A tryptophan on a helix, one turn from another tryptophan, marks this site on a PemK/MazF family toxin from Rotaria sordida. A strand and several loops complete the surface facing our 64-residue minibinder.

Target: MRAKISIKHIYAAGDLATMFIYNLGKKLRPVVILSSSMHNKLRGARLIIAPLSSKPSNTALHQFAINPTDTLYEQVLKQKSNILFDYSAMIPPSYVKPTYDGLNEATLEATLIWWRWCINSILVAD

Starting binder: SSELFRFLAVVAADGSDASKAFLVKHLKALDENPNDTDLLRREIREFVAENPQPKSARAKLKGF

Predicted structure:
């Protein structure tokens, strides 16, 4: 039994996890996994994540609203929360804890498309 | 363009059923045809006219 406790979880894009995020109020917050399972299963792979906040800045542009009904099991989010793409990061998988909930398929598709638009807006210099 | 991105950012952060439906529909269409934005700009103007935007979002909507 103890050997099975060490089996590593493989995250997929759209999965919800929790993480301690100092600059967002020094508490555990939900994060969404943005990197694909094909990437995440590789040895040494870091996850790309973005945090969710129920109190987002109304002046920021790189956000996406998630209602609890946009998740598969409604077990993580208690209220509308926004994905904060401008706080995204690449982190080791050991920094997060799985929740086993995630975005439903339609919401995930829209999230990843909007994330690409946000990245493009950051990368379009000049 | 920057004003198109700013409008989509307002819609993306809103969370209403109308805003999410609008975003999902038009992001998919743009992903398929990224250079065809004239129809989207027209539909944005119609969406804004039919769905009053909150005061906090008005600065992001300049140019529409």
């Amino acid at each position: 039994m103890r050997a099975k406790i060490s089996i590593k979880h493989i995250y997929a894009a759209g999965d919800l996890a929790t993480m301690f995020i100092y600059n967002l109020g020094k508490k555990l917050r939900p994060v969404v996994i943005l990197s694909s399972s094909m990437h995440n299963k590789l040895r040494g792979a870091r996850l790309i994540i973005a945090p969710l906040s129920s109190k987002p800045s109304n002046t920021a542009l790189h956000q996406f609203a998630i209602n609890p009904t946009d998740t598969l099991y409604e077990q993580v989010l208690k209220q509308k929360s926004n994905i904060l793409f401008d706080y995204s990061a690449m982190i080791p998988p050991s920094y997060v804890k799985p929740t086993y909930d995630g975005l439903n398929e339609a919401t995930l598709e829209a999230t990843l498309i909007w994330w690409r638009w946000c990245i493009n807006s950051i990368l379009v210099a000049d | 363009s920057s004003e198109l991105f700013r409008f989509l950012a307002v819609v993306a952060a809103d969370g209403s059923d109308a805003s999410k439906a609008f975003l999902v529909k038009h992001l998919k269409a743009l992903d398929e045809n990224p250079n065809d934005t004239d129809l989207l700009r027209r539909e944005i103007r119609e969406f804004v006219a039919e769905n009053p935007q909150p005061k906090s979002a008005r600065a992001k909507l300049k140019g529409f």

All structures and outcomes here come from computer modelling, not measurement.

The tryptophans are the target's Trp117 and Trp114, and the binder meets them with its first two helices. Each round alters the working design, the best one so far.

Q: What happens with Gly15→Leu, in a binder loop, and Leu27→Lys, in helix 2?

A: The pair is predicted to be very harmful, with no reliable bound arrangement. Gly15's backbone originally hydrogen-bonds to target Asn67, while Leu27 rests on Ile113 and both tryptophans. A charge probably suits that greasy patch poorly, though either substitution could be responsible.

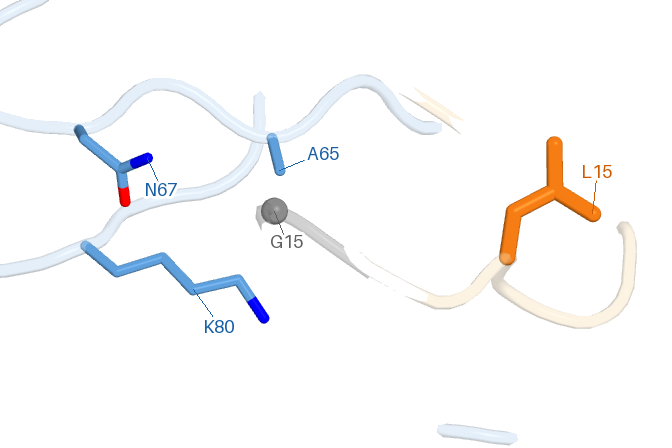
Gly15→Leu overlaid on the earlier pose near Ala65, Asn67 and Lys80, with the old residue gray, the new orange and the target blue. Here and below, any dashes link polar atoms that lie close in one sampled model; the text goes by what most predictions agree on, which may be fewer bonds.

Q: How about Ala13→Leu in helix 1 with Leu30→Phe in helix 2?

A: These are predicted to be helpful, and both enter the working design. Leu13 keeps the backbone hydrogen bond to target Lys80 and reaches Gln63, while Phe30 takes over the contact with Trp117. Binder Lys28 also gains Ile113, and Asp31 a hydrogen bond to Trp117. Larger nonpolar groups plausibly fill out the interface.

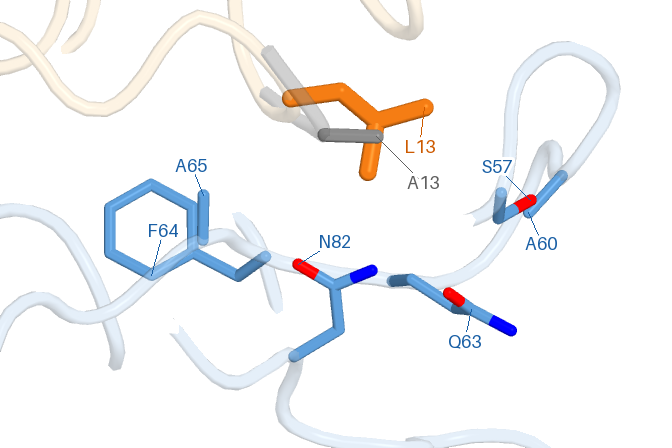
Ala13→Leu beside target Gln63, Phe64 and Ala65.

Q: Suppose we combine Arg6→Trp in helix 1 with Asp31→Lys in helix 2?

A: The predicted effect is severely harmful, and the binder finds no convincing placement. Arg6 only grazes target Leu61, but Asp31 forms a salt bridge with Arg116. Lysine would likely turn that attraction into repulsion.

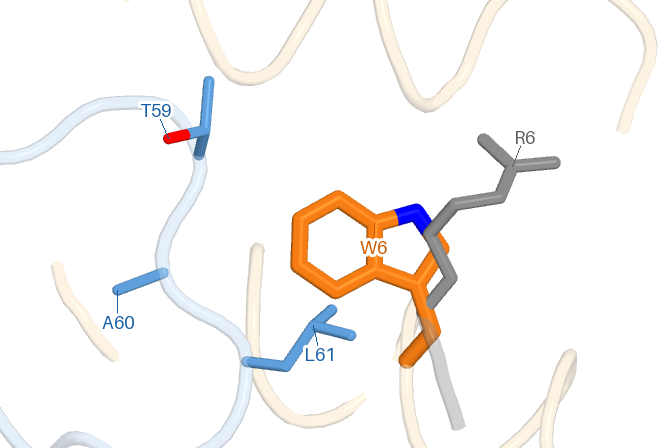
Arg6→Trp overlaid on the earlier pose near target Thr59, Ala60 and Leu61.

Q: And Arg6→Tyr with Asp31→Glu?

A: This combination is predicted to be harmful. Tyr6 settles against target Leu61, and Glu31 preserves the links to Arg116 and Trp117, so the contacts leave the loss unexplained.

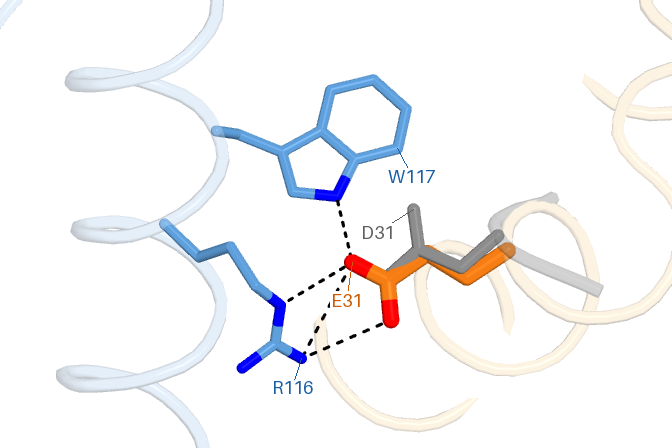
Asp31→Glu beside target Arg116 and Trp117.

Q: What do Arg6→Leu and Leu27→His do?

A: They are predicted to be very harmful. Leu6 lies against target Leu61, but His27 holds only Ile113, losing both tryptophans. Binder Lys20 forfeits its hydrogen bond to Ala65, and Lys28 its salt bridge to Glu109. A polar ring seems a poor stand-in for leucine.

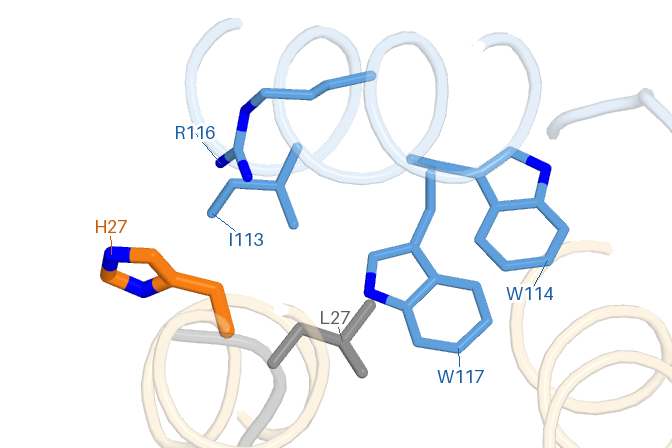
Leu27→His among target Ile113, Trp114 and Trp117.

Q: Where do Arg6→Ile and Leu27→Tyr lead?

A: To a strongly harmful prediction, without a dependable complex to inspect. Tyrosine may not fit leucine's place against the target tryptophans, and beta-branched isoleucine is less suited to a helix than arginine. We cannot separate the two.

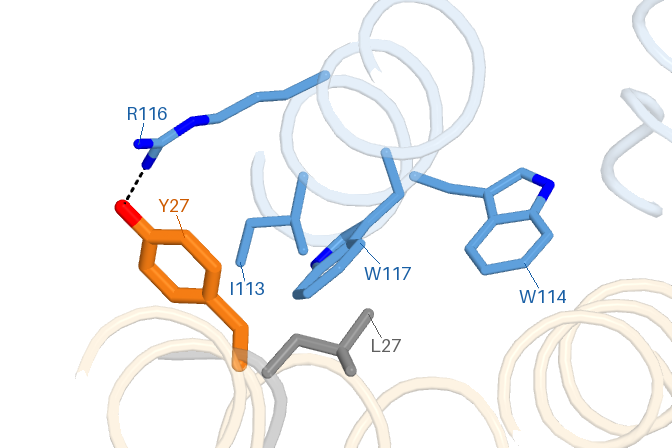
Leu27→Tyr near target Ile113, Trp114 and Trp117.

Q: What follows from Phe5→Tyr and Asp14→Ala, both in helix 1?

A: Together they are predicted to be harmful. Tyr5 retains phenylalanine's contacts with target Leu61, His62, both tryptophans, Cys118 and Ser121, adding a hydrogen bond to His62. Position 14 skims Lys80 either way, while binder Lys20 loses its bond to Ala65. Perhaps the new hydrogen bond does not repay burying a hydroxyl.

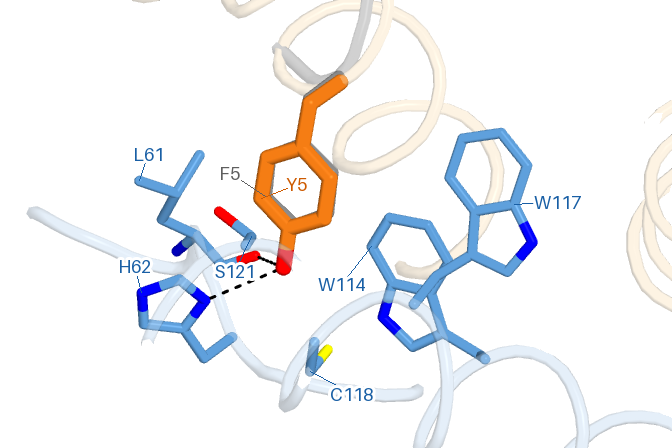
Phe5→Tyr among target His62, Trp114, Trp117 and Cys118.

Q: How do Phe5→Met and Leu27→Phe fare?

A: They are predicted to be highly harmful. Met5 lets go of target Leu61, His62 and Cys118, and Phe27 trades Trp114 for Arg116. Binder Lys28 loses Glu109 and Ile113. Both replacements are hydrophobic, which suggests that shape matters too.

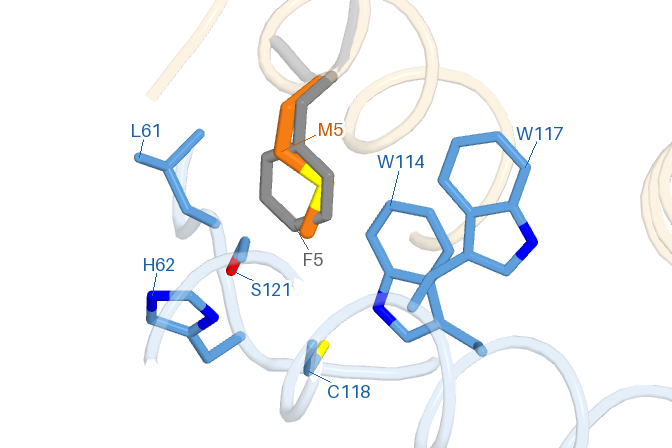
Phe5→Met among target Leu61, His62, Trp114 and Trp117.

Q: What about Phe7→Trp in helix 1 with Asp31→Glu?

A: The pairing is predicted to be helpful and is carried forward. Neither ring at position 7 touches the target consistently. The longer Glu31 keeps the salt bridge to Arg116 and the hydrogen bond to Trp117, and now also leans on that tryptophan. Since it also appears in the harmful round with Tyr6, we cannot credit it alone.

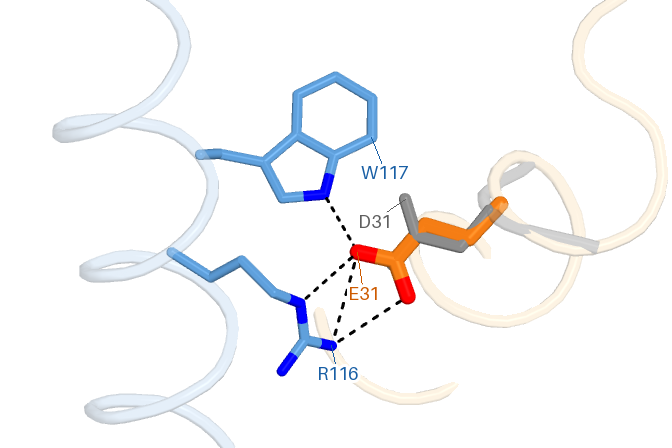
Asp31→Glu next to target Arg116 and Trp117.

Q: Now take His26→Asn, Ala49→Lys and Pro54→Leu, in helices 2, 3 and 4. What results?

A: The trio is predicted to be helpful and joins the working design. None of these positions has a lasting target contact, before or after. Elsewhere, binder Leu61 and Lys62 engage target Asn58, and Asp14's backbone bonds to Lys80, while Phe5 slips off Trp117. The benefit may come indirectly, through the binder's fold.

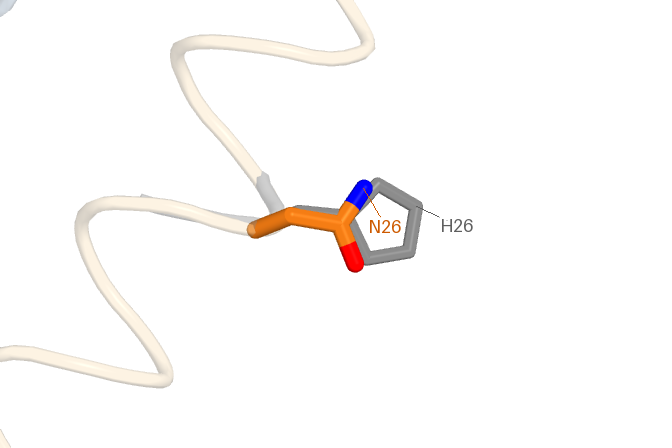
His26→Asn, with no target residue near enough to draw.

Q: What if Leu27→Tyr comes with Leu61→Ser, in the binder's tail?

A: Here the prediction is harmful. Tyr27 gains target Arg116 and a hydrogen bond to Asn120 but, like histidine and phenylalanine, misses Trp114. Ser61 abandons Asn58. Tyrosine can evidently be accommodated in the model, although either lost contact could explain the cost.

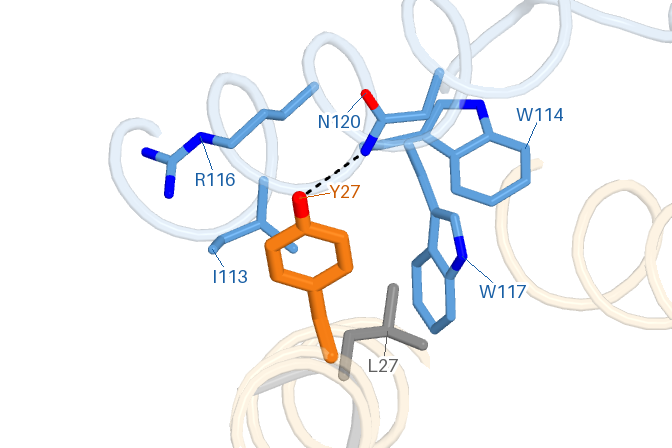
Leu27→Tyr among target Trp114, Arg116, Trp117 and Asn120.

Q: How does helix 1 take Phe5→Trp, Ala9→Val and Asp14→Leu?

A: The set is predicted to be very harmful. Trp5 exchanges target His62, Trp114 and Cys118 for Trp117 and Ser121. Val9 keeps Trp114 but loses target Leu61, and Leu14 lacks the backbone bond to Lys80. Added bulk may keep the helix from seating closely.

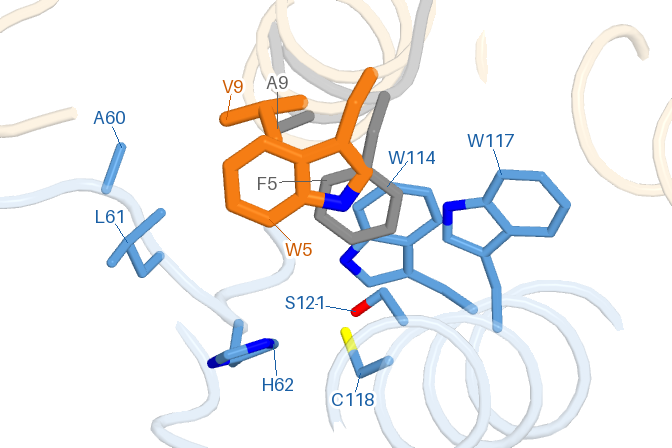
Phe5→Trp and Ala9→Val near target Leu61, His62, Trp114 and Trp117.

Q: And Leu8→Arg with Ala12→Met, on the same helix?

A: These are predicted to be severely harmful, leaving the binder's position uncertain. Leu8 normally covers both target tryptophans, while Ala12 tucks against Phe64 and Trp114 and shares a backbone hydrogen bond with Ala65. Arginine may bury a charge, and methionine may force the backbones apart.

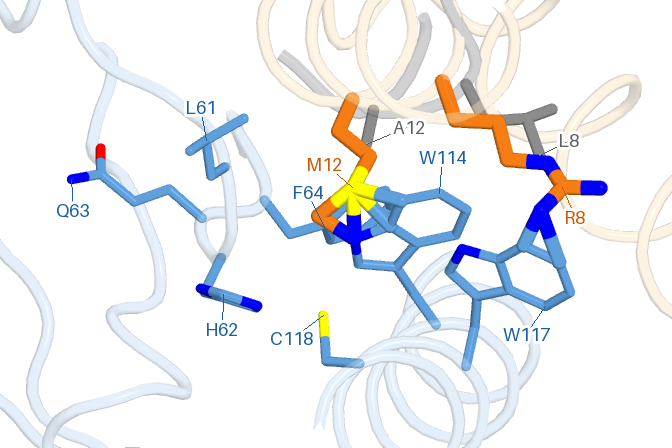
Ala12→Met and Leu8→Arg overlaid on the earlier pose near target Phe64, Trp114 and Trp117.

Q: What comes of Leu13→Met with Glu31→Lys?

A: They are predicted to be harmful. Met13 maintains leucine's contacts with target Gln63 and Lys80. Lys31, however, loses Trp117 and replaces the salt bridge with a positive charge beside Arg116, making it the likelier cause.

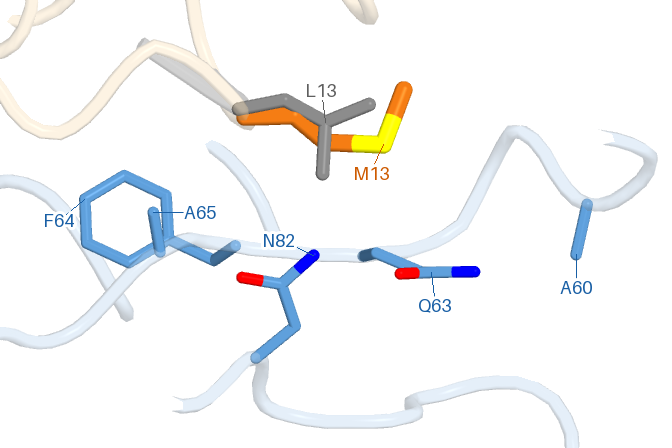
Leu13→Met beside target Gln63, Phe64 and Ala65.

Q: Consider Gly15→Tyr together with Asp17→Tyr and Glu31→Met in helix 2. What happens?

A: A very harmful effect is predicted. Tyr15 keeps the bond to target Asn67, spreads over Ala65, Ile66 and Lys80, and hydrogen-bonds to Asn82, but binder residues 13 and 14 lose their backbone bonds to Lys80. Tyr17 removes a like charge near Asp70 and makes no lasting contact. Met31 touches Arg116 without a salt bridge. The new packing apparently cannot offset the lost polar pairings.

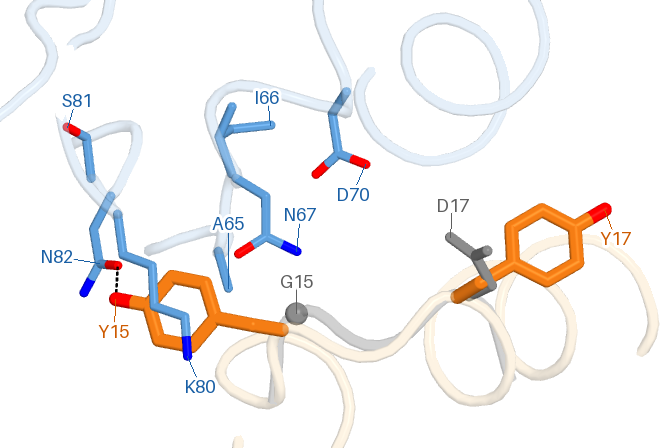
Gly15→Tyr and Asp17→Tyr near target Asn67, Asp70, Lys80 and Asn82.

Q: What do we get from Ala9→Trp and Ala12→Phe?

A: The pair is predicted to be extremely harmful, and no trustworthy complex emerges. Both alanines sit against target Trp114, with Ala9 also meeting Leu61 and Ala12 meeting Phe64. There is probably no room for rings where methyl groups fit.

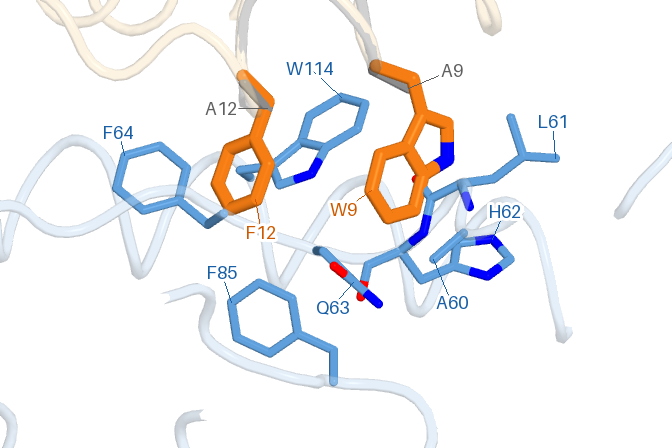
Ala12→Phe and Ala9→Trp overlaid on the earlier pose near target Leu61, Phe64 and Trp114.

Q: How about Asp17→Gln and Lys20→Glu in helix 2?

A: They are predicted to be very harmful, with no settled docking. Binder Lys20 lies along target Phe64, Thr107 and Ala110 and forms a salt bridge with Asp70. Gln17 would remove one negative charge near Asp70, but Glu20 presumably introduces another in place of that bridge.

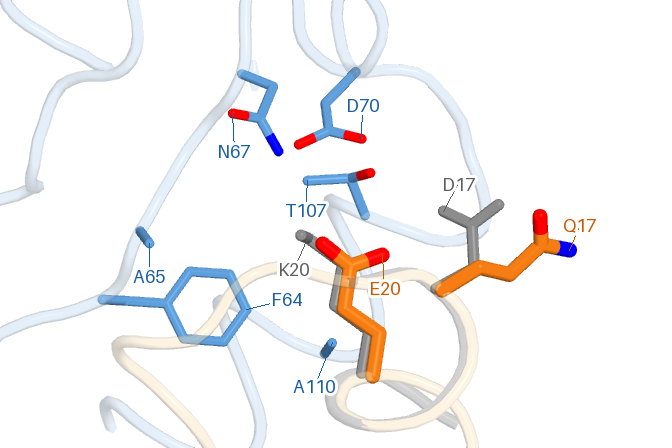
Lys20→Glu and Asp17→Gln overlaid on the earlier pose near target Phe64, Asp70 and Thr107.

The best design overall carries Phe7→Trp, Ala13→Leu, His26→Asn, Leu30→Phe, Asp31→Glu, Ala49→Lys and Pro54→Leu. It is predicted to be far better than the start, with a confidently modelled interface.

Final binder: SSELFRWLAVVALDGSDASKAFLVKNLKAFEENPNDTDLLRREIREFVKENPQLKSARAKLKGF

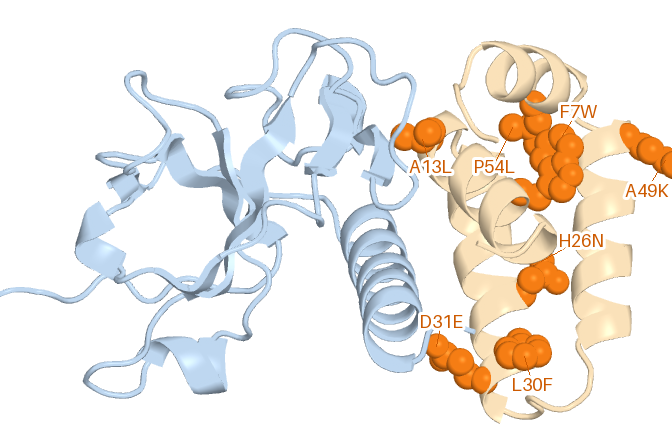
The final complex, with the target pale blue, the binder pale orange and the substituted side chains as orange spheres.

So what does this target want? Because substitutions come in groups, each preference is an inference. The predictions favor closely fitted hydrophobic side chains around target Trp114 and Trp117: phenylalanine at binder position 5, leucine at 8 and 27, and small alanines at 9 and 12. There seems to be more room at the margins, for Leu13 and Phe30.

Around that core, they favor backbone hydrogen bonds from binder residues 12 to 15 to target Ala65, Lys80 and Asn67, with glycine kept at 15, and a tail resting on Asn58. Charges are best matched: binder Lys20 to Asp70, Lys28 to Glu109, and an acid at 31 to Arg116. They disfavor reversed charges at 20 or 31, positive charges at 8 or 27, rings at 27, bulk at 9 and 12, and new contacts gained at the expense of these.